# Designing a nanobody against alkylmercury lyase

Target, alkylmercury lyase from the Terrabacteria group: MRVDVLVFEGCPNGDASWELVRRVAQEECPLAELRLVDVPDAESAERLRFLGSPSVQVDGEDIEASRLGDESFSYSCRVYRTEEGTSGAVPESLVREALRRRVAQP

Starting nanobody: QVQLQESGGGLVQAGGSLRLSCAASGSDFIFDVMGWYRQAPGKLRELVAAISNIGKAEYADSVKGRFTISRDNAKNTVYLQMNSLKAEDTAVYYCNAKSLSYRNRADYWGQGTQVTVSS

This is the structural model for those sequences.
Amino acid sequence: MRVDVLVFEGCPNGDASWELVRRVAQEECPLAELRLVDVPDAESAERLRFLGSPSVQVDGEDIEASRLGDESFSYSCRVYRTEEGTSGAVPESLVREALRRRVAQP
Amino acid sequence: QVQLQESGGGLVQAGGSLRLSCAASGSDFIFDVMGWYRQAPGKLRELVAAISNIGKAEYADSVKGRFTISRDNAKNTVYLQMNSLKAEDTAVYYCNAKSLSYRNRADYWGQGTQVTVSS
Repeated sequence: MRVDVLVFEGCPNGDASWELVRRVAQEECPLAELRLVDVPDAESAERLRFLGSPSVQVDGEDIEASRLGDESFSYSCRVYRTEEGTSGAVPESLVREALRRRVAQP
Repeated sequence: QVQLQESGGGLVQAGGSLRLSCAASGSDFIFDVMGWYRQAPGKLRELVAAISNIGKAEYADSVKGRFTISRDNAKNTVYLQMNSLKAEDTAVYYCNAKSLSYRNRADYWGQGTQVTVSS
């Protein structure tokens, strides 16, 4: 299993989102290959299916289920909706649920 | 400068046991993941076992139930207890340690230790 954290340079939430994924992976799947992927331009955003910074993909699939089929790939900031409001950082629950789905699937 | 030193390899009869150790020096931080890989003659290097800094362990299917990985974070040391050894376990065993912090992502390897299982 590969977990990619995709950010553009200077993303204010890149550090926090990486550290969150790092911690959750140690708890759920220590064998997961964690990668920090730099997205340098709009052409790369299209190629990497990047929905804005920061993004997290598990085996190339974005962790946010409500965005499945969304092809609005963009070299831009991303916001996430949580029960506590909107955030530019990746929510822990999305990361944990995505990793657990992959571990549980035979 | 981080250095990994394996020990505990050697020659053992099938059905026997060995305990590998790998100590990390030159680091004042705890590695996110430590583990063991092996490479047999004519084969690609493969994962044997890995353990996170909170103690979550994972194993290759071929060693489940026979091998146990553990670590001592205070000593920056990882261990592999190998029981019920088989000829197919003959390989060079490599220690691996990973730092995955945002600012310091690094992957370190030991020199390897030979394990030979005779019948």

The target site combines a helical face (G14, D15, W18, E19, R22 and Q26 to E28), a loop (P30 to A32) and strand residues including E33 to L36 and D38. At the start, the binder's CDR1 meets R22 and Q26, CDR2 covers Q26 and the loop, and CDR3 lies around W18.

Both chains are numbered sequentially, without an antibody scheme. Every structure and binding effect described here is computed, not measured. Each round mutates the best binder so far, called the incumbent.

## Round 1: I54V

I54V outperforms the starting design in silico and becomes the incumbent. In CDR2, isoleucine touches target Q26 and E27, while the shorter valine reaches only E27. That loss of contact does not explain the gain.

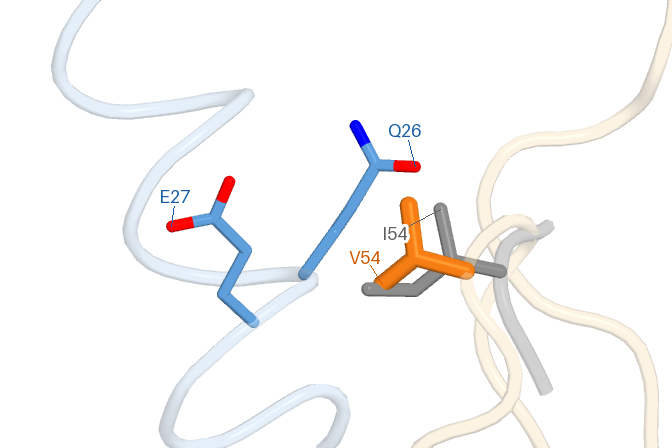
I54V beside target Q26 and E27, with the old side chain gray, the new one orange and target residues blue. Here and below, any dashes link polar atoms that lie close in one sampled model; some don't hold up in repeat predictions, and the text doesn't count them.

## Round 2: E58V

E58V scores about level with the incumbent and is not kept. Either side chain at this CDR2 position rests against target P30 and L31, suggesting that the charge contributes little against this nonpolar loop.

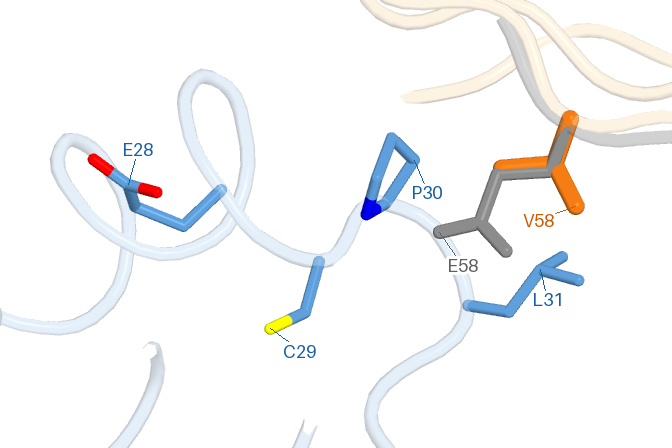
E58V beside target P30 and L31.

## Round 3: N53S, S99Y, G101 for S101

Together, N53S, S99Y and S101G are predicted to bind more tightly, and all carry forward. Binder S53 preserves the hydrogen bond to target Q26. In CDR3, Y99 begins to graze target R22, while G101 stays in faint contact with W18 and R22.

Nearby contacts shift both ways: binder V54 regains target Q26, but binder Y102 loses its backbone hydrogen bond to E19. No single mutation can be credited.

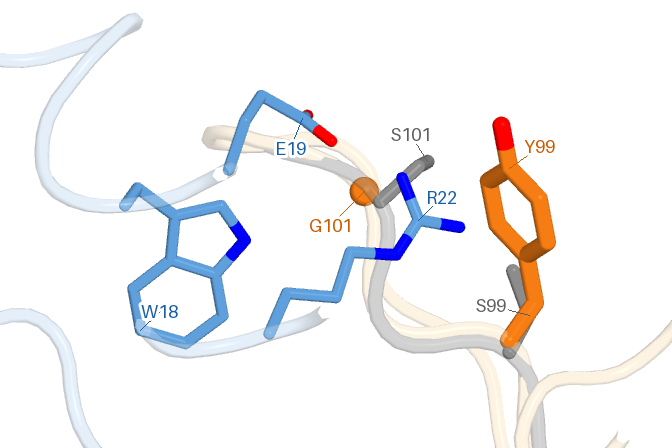
S101G and S99Y near target W18, E19 and R22.

## Round 4: E58V

On the new incumbent, E58V again makes little difference in silico and is set aside. Valine still meets target P30 and L31 but gives up glutamate's hydrogen bond to the L31 backbone, which therefore seems dispensable.

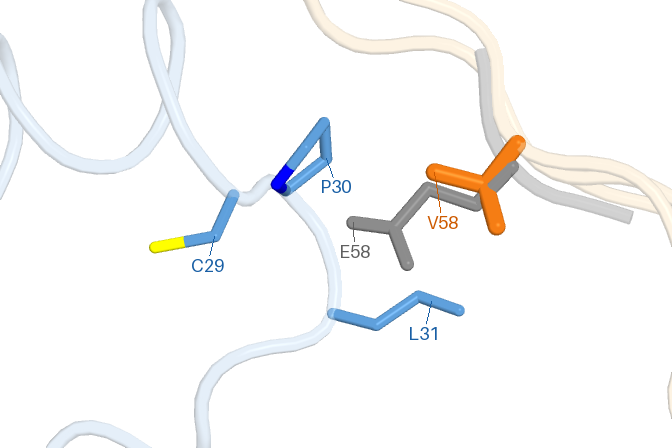
E58V with target C29, P30 and L31.

## Round 5: A57I, E58V, L100Y, D107N

The combination of A57I, E58V, L100Y and D107N is superior by the score and becomes the incumbent. Binder Y100 keeps leucine's backbone hydrogen bonds to target W18 and R22. It also nestles against W18, R22 and L34 and hydrogen-bonds to the A32 backbone.

A broad ring with a polar tip plausibly suits this space between helix and strand. Binder positions 57 and 107 make no lasting contact, and E58V alone is neutral, so L100Y is a likely contributor, though it is not tested alone.

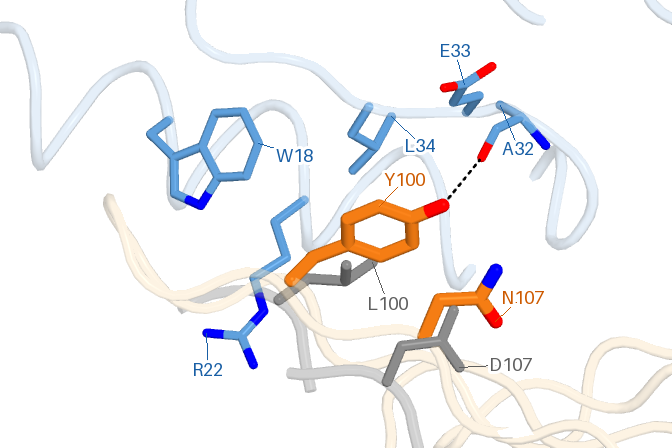
L100Y and D107N, with target W18, R22, A32 and L34.

## Round 6: D32M, K56W, Y102V

With D32M, K56W and Y102V, the design underperforms severely in silico. It cannot be placed reliably on the target, so its contacts are unknown. In the incumbent, D32 forms a salt bridge with target R22, K56 touches E27 and P30, and Y102 covers G14, D15, W18 and L36. Disturbing any of these could be responsible.

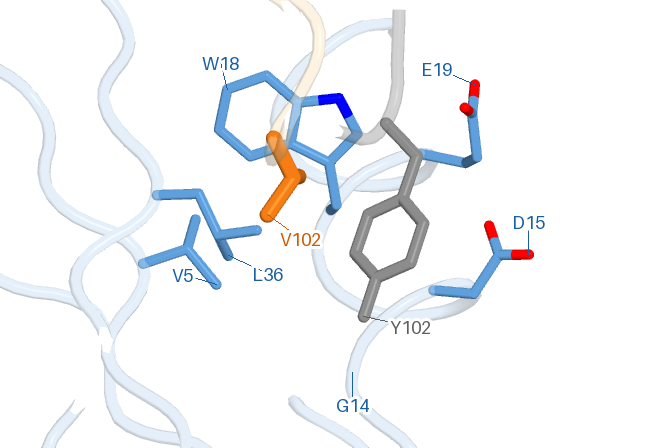
Y102V laid onto the incumbent's pose, near target G14, D15, W18 and L36.

## Round 7: S53P, K56R, Y100L, R105D

Weaker binding is predicted for S53P, K56R, Y100L and R105D together. Binder P53 loses the hydrogen bond to target Q26, and L100 retains only its backbone bonds. D105 abandons arginine's contacts with target W18, L34 and R35. A new hydrogen bond from binder R56 to the target E28 backbone apparently cannot compensate.

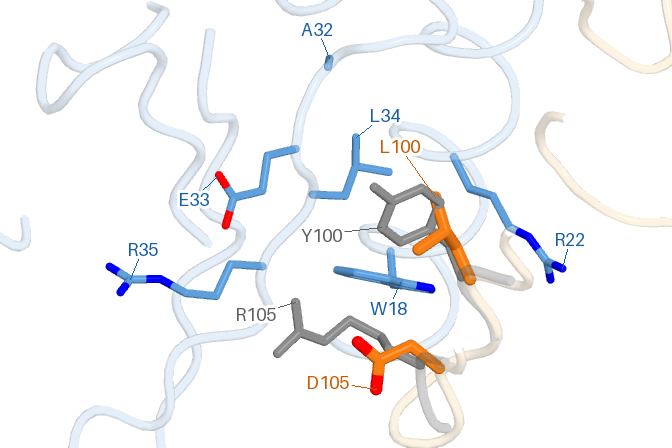
Y100L and R105D near target W18, R22, L34 and R35.

## Round 8: V33I, V54L, K56L, Y100E

The variant carrying V33I, V54L, K56L and Y100E is far inferior by the score. Binder I33 and L54 keep their partners, while L56 trades target E27 for E28. Binder E100 loses the ring's packing against target W18 and the bond to A32. An acid may be a poor substitute in this partly nonpolar space, although the other mutations could share the blame.

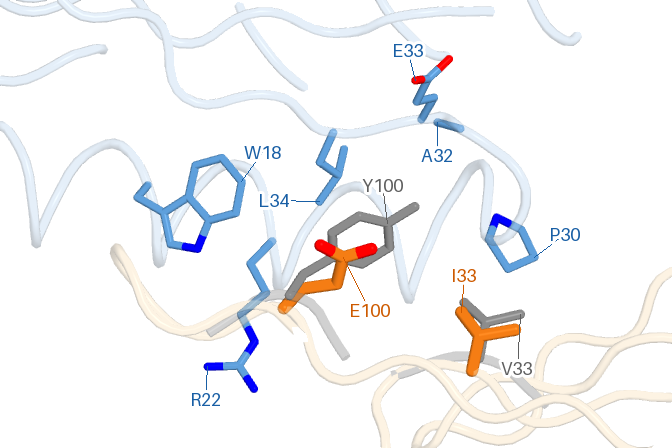
Y100E and V33I near target W18, R22, P30 and L34.

## Round 9: D32W

D32W alone is predicted to bind much more weakly. In CDR1, aspartate pairs with the charge of target R22 and hydrogen-bonds to Q26, whereas tryptophan finds no stable contact. Binder Y100 and R105 also lose their packing against target W18. The small acid appears to be an anchor whose replacement unsettles CDR3 too.

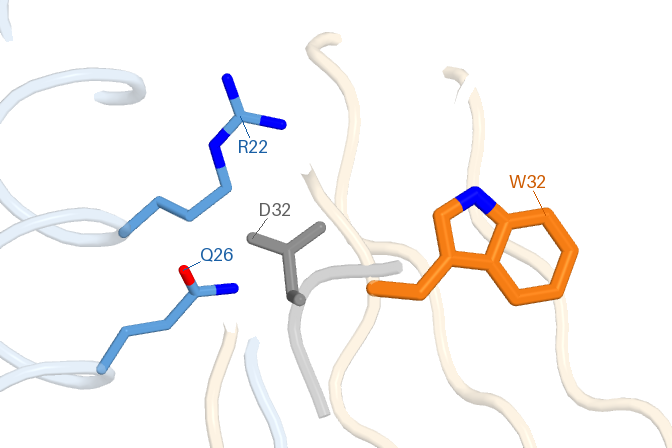
D32W beside target R22 and Q26.

## Round 10: D32W, A50G, Y102W

Combined, D32W, A50G and Y102W fall far below the incumbent in silico. Binder W32 again loses target R22 and Q26. Binder G50 skims L31 as alanine does, and W102 covers the same residues as tyrosine. Since D32W causes a large drop by itself, the other two mutations cannot be judged.

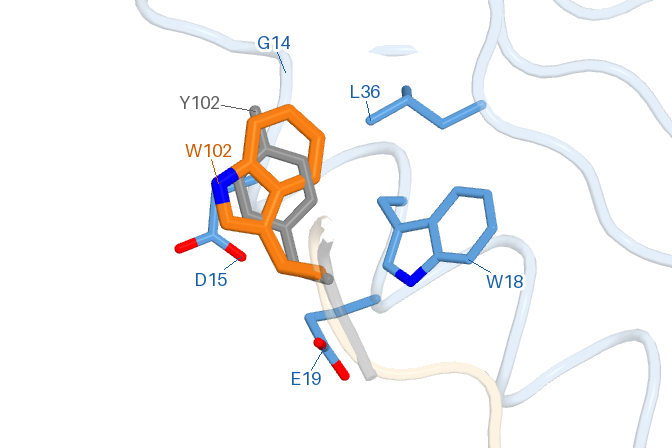
Y102W against target G14, D15, W18 and L36.

## Round 11: V58E, Y100F, G101S, Y102P

Much weaker binding is expected from V58E, Y100F, G101S and Y102P. Binder F100 still touches target W18 and L34 but lacks the hydroxyl, and the bond to A32 disappears. Binder P102 keeps only W18, leaving target G14, D15 and L36. Contacts at binder positions 58 and 101 change little, so the two lost tyrosines are the likelier cause.

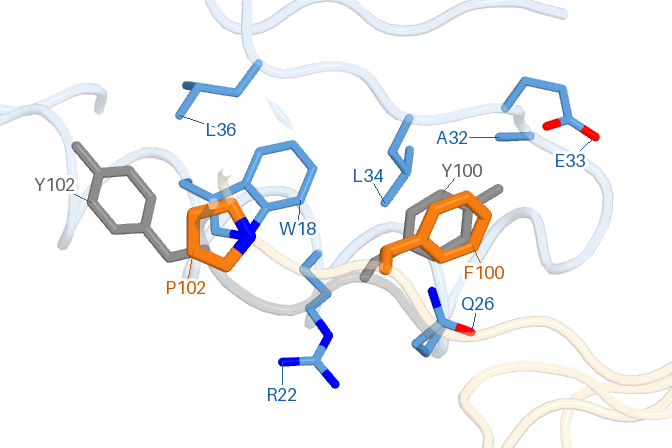
Y100F and Y102P near target W18, R22, L34 and L36.

## Round 12: D32K

D32K underperforms by a wide margin in silico. No dependable binding arrangement emerges. Lysine would put a positive charge beside target R22, probably turning attraction into repulsion. As with D32W, the acid needed for the salt bridge is gone.

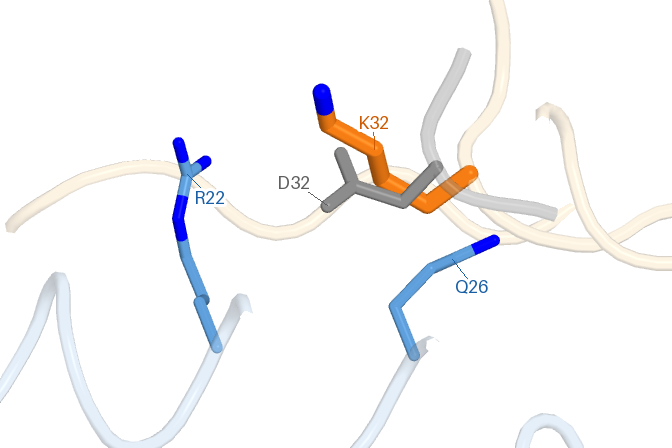
D32K with target R22 and Q26.

## Round 13: Y100L, Y102P, R105P

Y100L, Y102P and R105P yield a design that is greatly inferior by the score. Binder L100 loses its predecessor's side-chain contacts with target W18, A32 and L34, P102 touches only W18, and P105 disengages. Much of the CDR3 contact surface is lost, and two prolines may also constrain the loop.

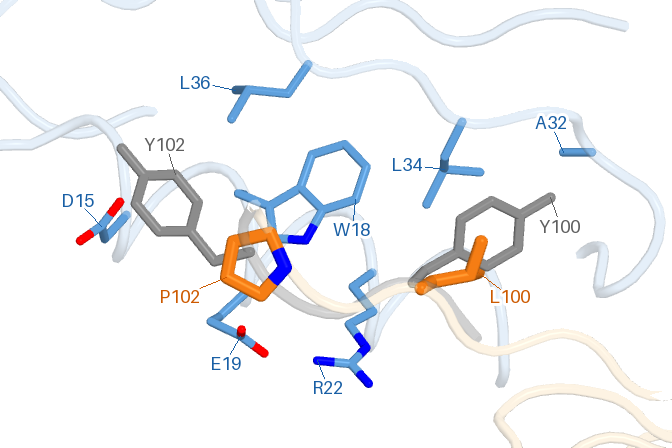
Y100L and Y102P near target W18, R22, L34 and L36.

## Round 14: Y100L, Y102P, A106K

The set Y100L, Y102P and A106K is predicted to bind more weakly. Binder L100 holds on only through its backbone, P102 meets only target W18, and position 106 stays out of contact. The drop is milder than in round 13, hinting that keeping binder R105 helps, although A106K also differs.

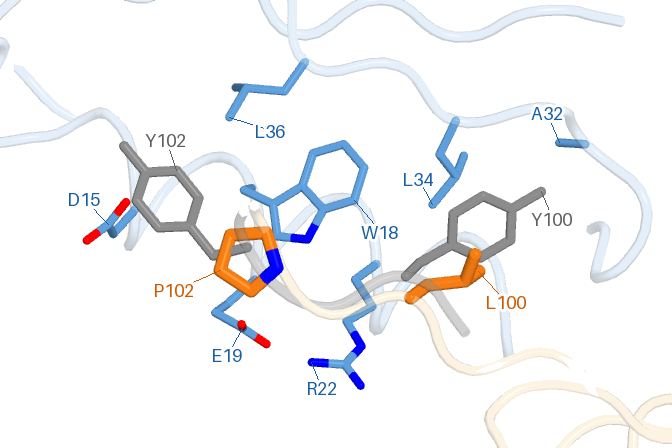
Y100L and Y102P with target D15, W18, R22 and L36.

## Round 15: V33F, V58K, Y99E, G101V

In silico, V33F, V58K, Y99E and G101V together underperform heavily. The complex is too uncertain for its contacts to explain why. Binder V33 and V58 normally sit against target P30, so added bulk or charge may fit poorly there. Binder Y99 and G101 only brush the target but could influence the shape of CDR3.

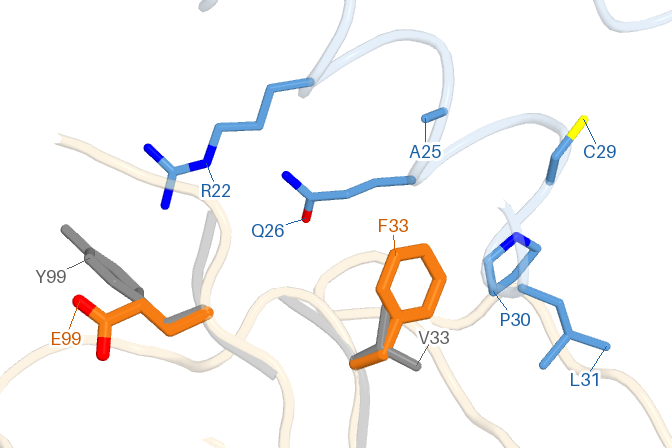
V33F and Y99E laid onto the incumbent's pose, near target R22, Q26 and P30.

## Round 16: S52V

S52V is inferior to the incumbent by the score. Valine preserves this CDR2 position's contact with target Q26 and P30 but loses serine's hydrogen bond to the Q26 backbone. Binder D32 and V33 lose packing as well, suggesting that the small hydroxyl side chain helps seat the neighboring CDR1.

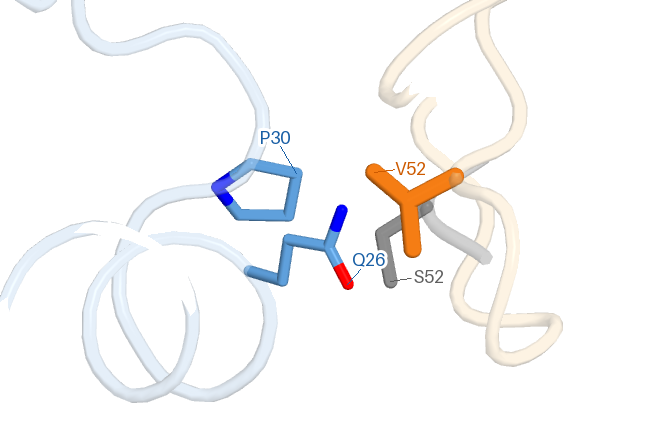
S52V beside target Q26 and P30.

## Round 17: D32M, V33E, Y100F, R103Y

Predicted binding is far weaker with D32M, V33E, Y100F and R103Y. The variant has no trustworthy placement. It removes the binder's side of the salt bridges from D32 to target R22 and from R103 to target D38. Given rounds 9 and 12, losing D32 may be enough to explain the result.

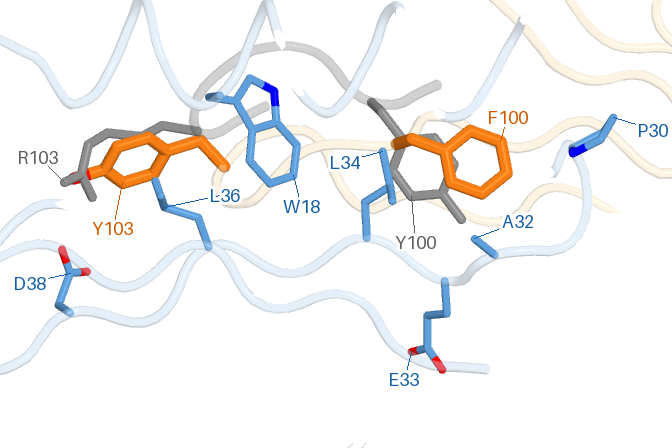
Y100F and R103Y laid onto the incumbent's pose, near target W18, L34, L36 and D38.

## Round 18: S53G

S53G performs on a par with the incumbent in silico and is not adopted. Glycine still hydrogen-bonds to target Q26, now through its backbone, so the serine side chain seems optional. Binder Y100 loses its bond to target A32, suggesting that this bond is not essential either.

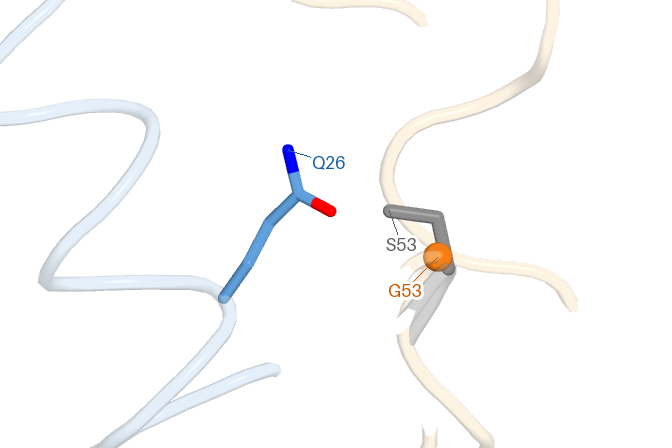
S53G beside target Q26.

## Round 19: N104Y, A106G, N107S

N104Y, A106G and N107S leave the score about unchanged, so the incumbent stands. None of these CDR3 positions engages the target steadily, before or after. Binder R103 loses target L36 and its salt bridge to D38, while binder R105 gains L36 and loses its bond to L34. These contacts appear adaptable.

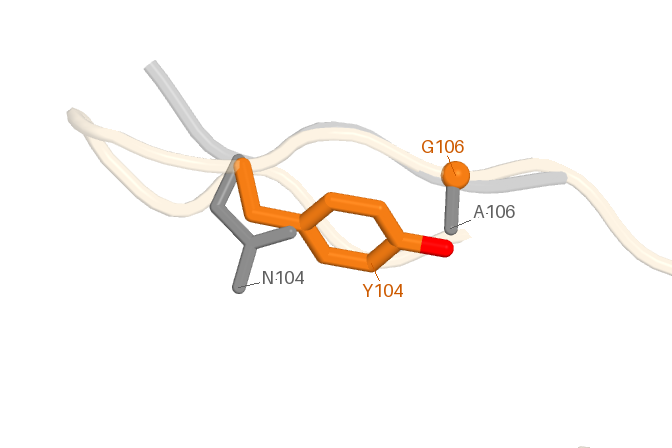
N104Y and A106G, with no target residue close enough to draw.

## The final design and what the target wants

The best design comes from round 5 and is predicted to bind much more tightly than the start, with a confidently modelled interface. It carries N53S, I54V, A57I, E58V, S99Y, L100Y, S101G and D107N.

Final nanobody: QVQLQESGGGLVQAGGSLRLSCAASGSDFIFDVMGWYRQAPGKLRELVAAISSVGKIVYADSVKGRFTISRDNAKNTVYLQMNSLKAEDTAVYYCNAKYYGYRNRANYWGQGTQVTVSS

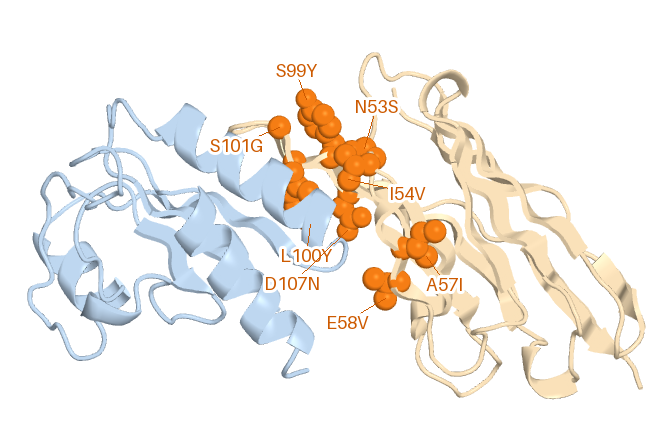
The final complex, with the target pale blue, the binder pale orange and side chains that differ from the start as orange spheres.

The predictions most clearly favor aspartate at binder position 32, facing target R22 and Q26, and serine at 52, bonding to the Q26 backbone. Single mutations support both.

On the less direct evidence of combined mutations, they favor tyrosines at binder positions 100 and 102 around target W18, and arginine at 105 along the strand. Compact valines at 33 and 54 appear to suit target P30 and E27. Binder position 53 tolerates serine or glycine, 58 accepts glutamate or valine, and 104, 106 and 107 have room to vary.

The changes to avoid, by these predictions, are a bulky or positive residue at 32, valine at 52, and combinations that replace Y100 with leucine or glutamate or put proline at 102.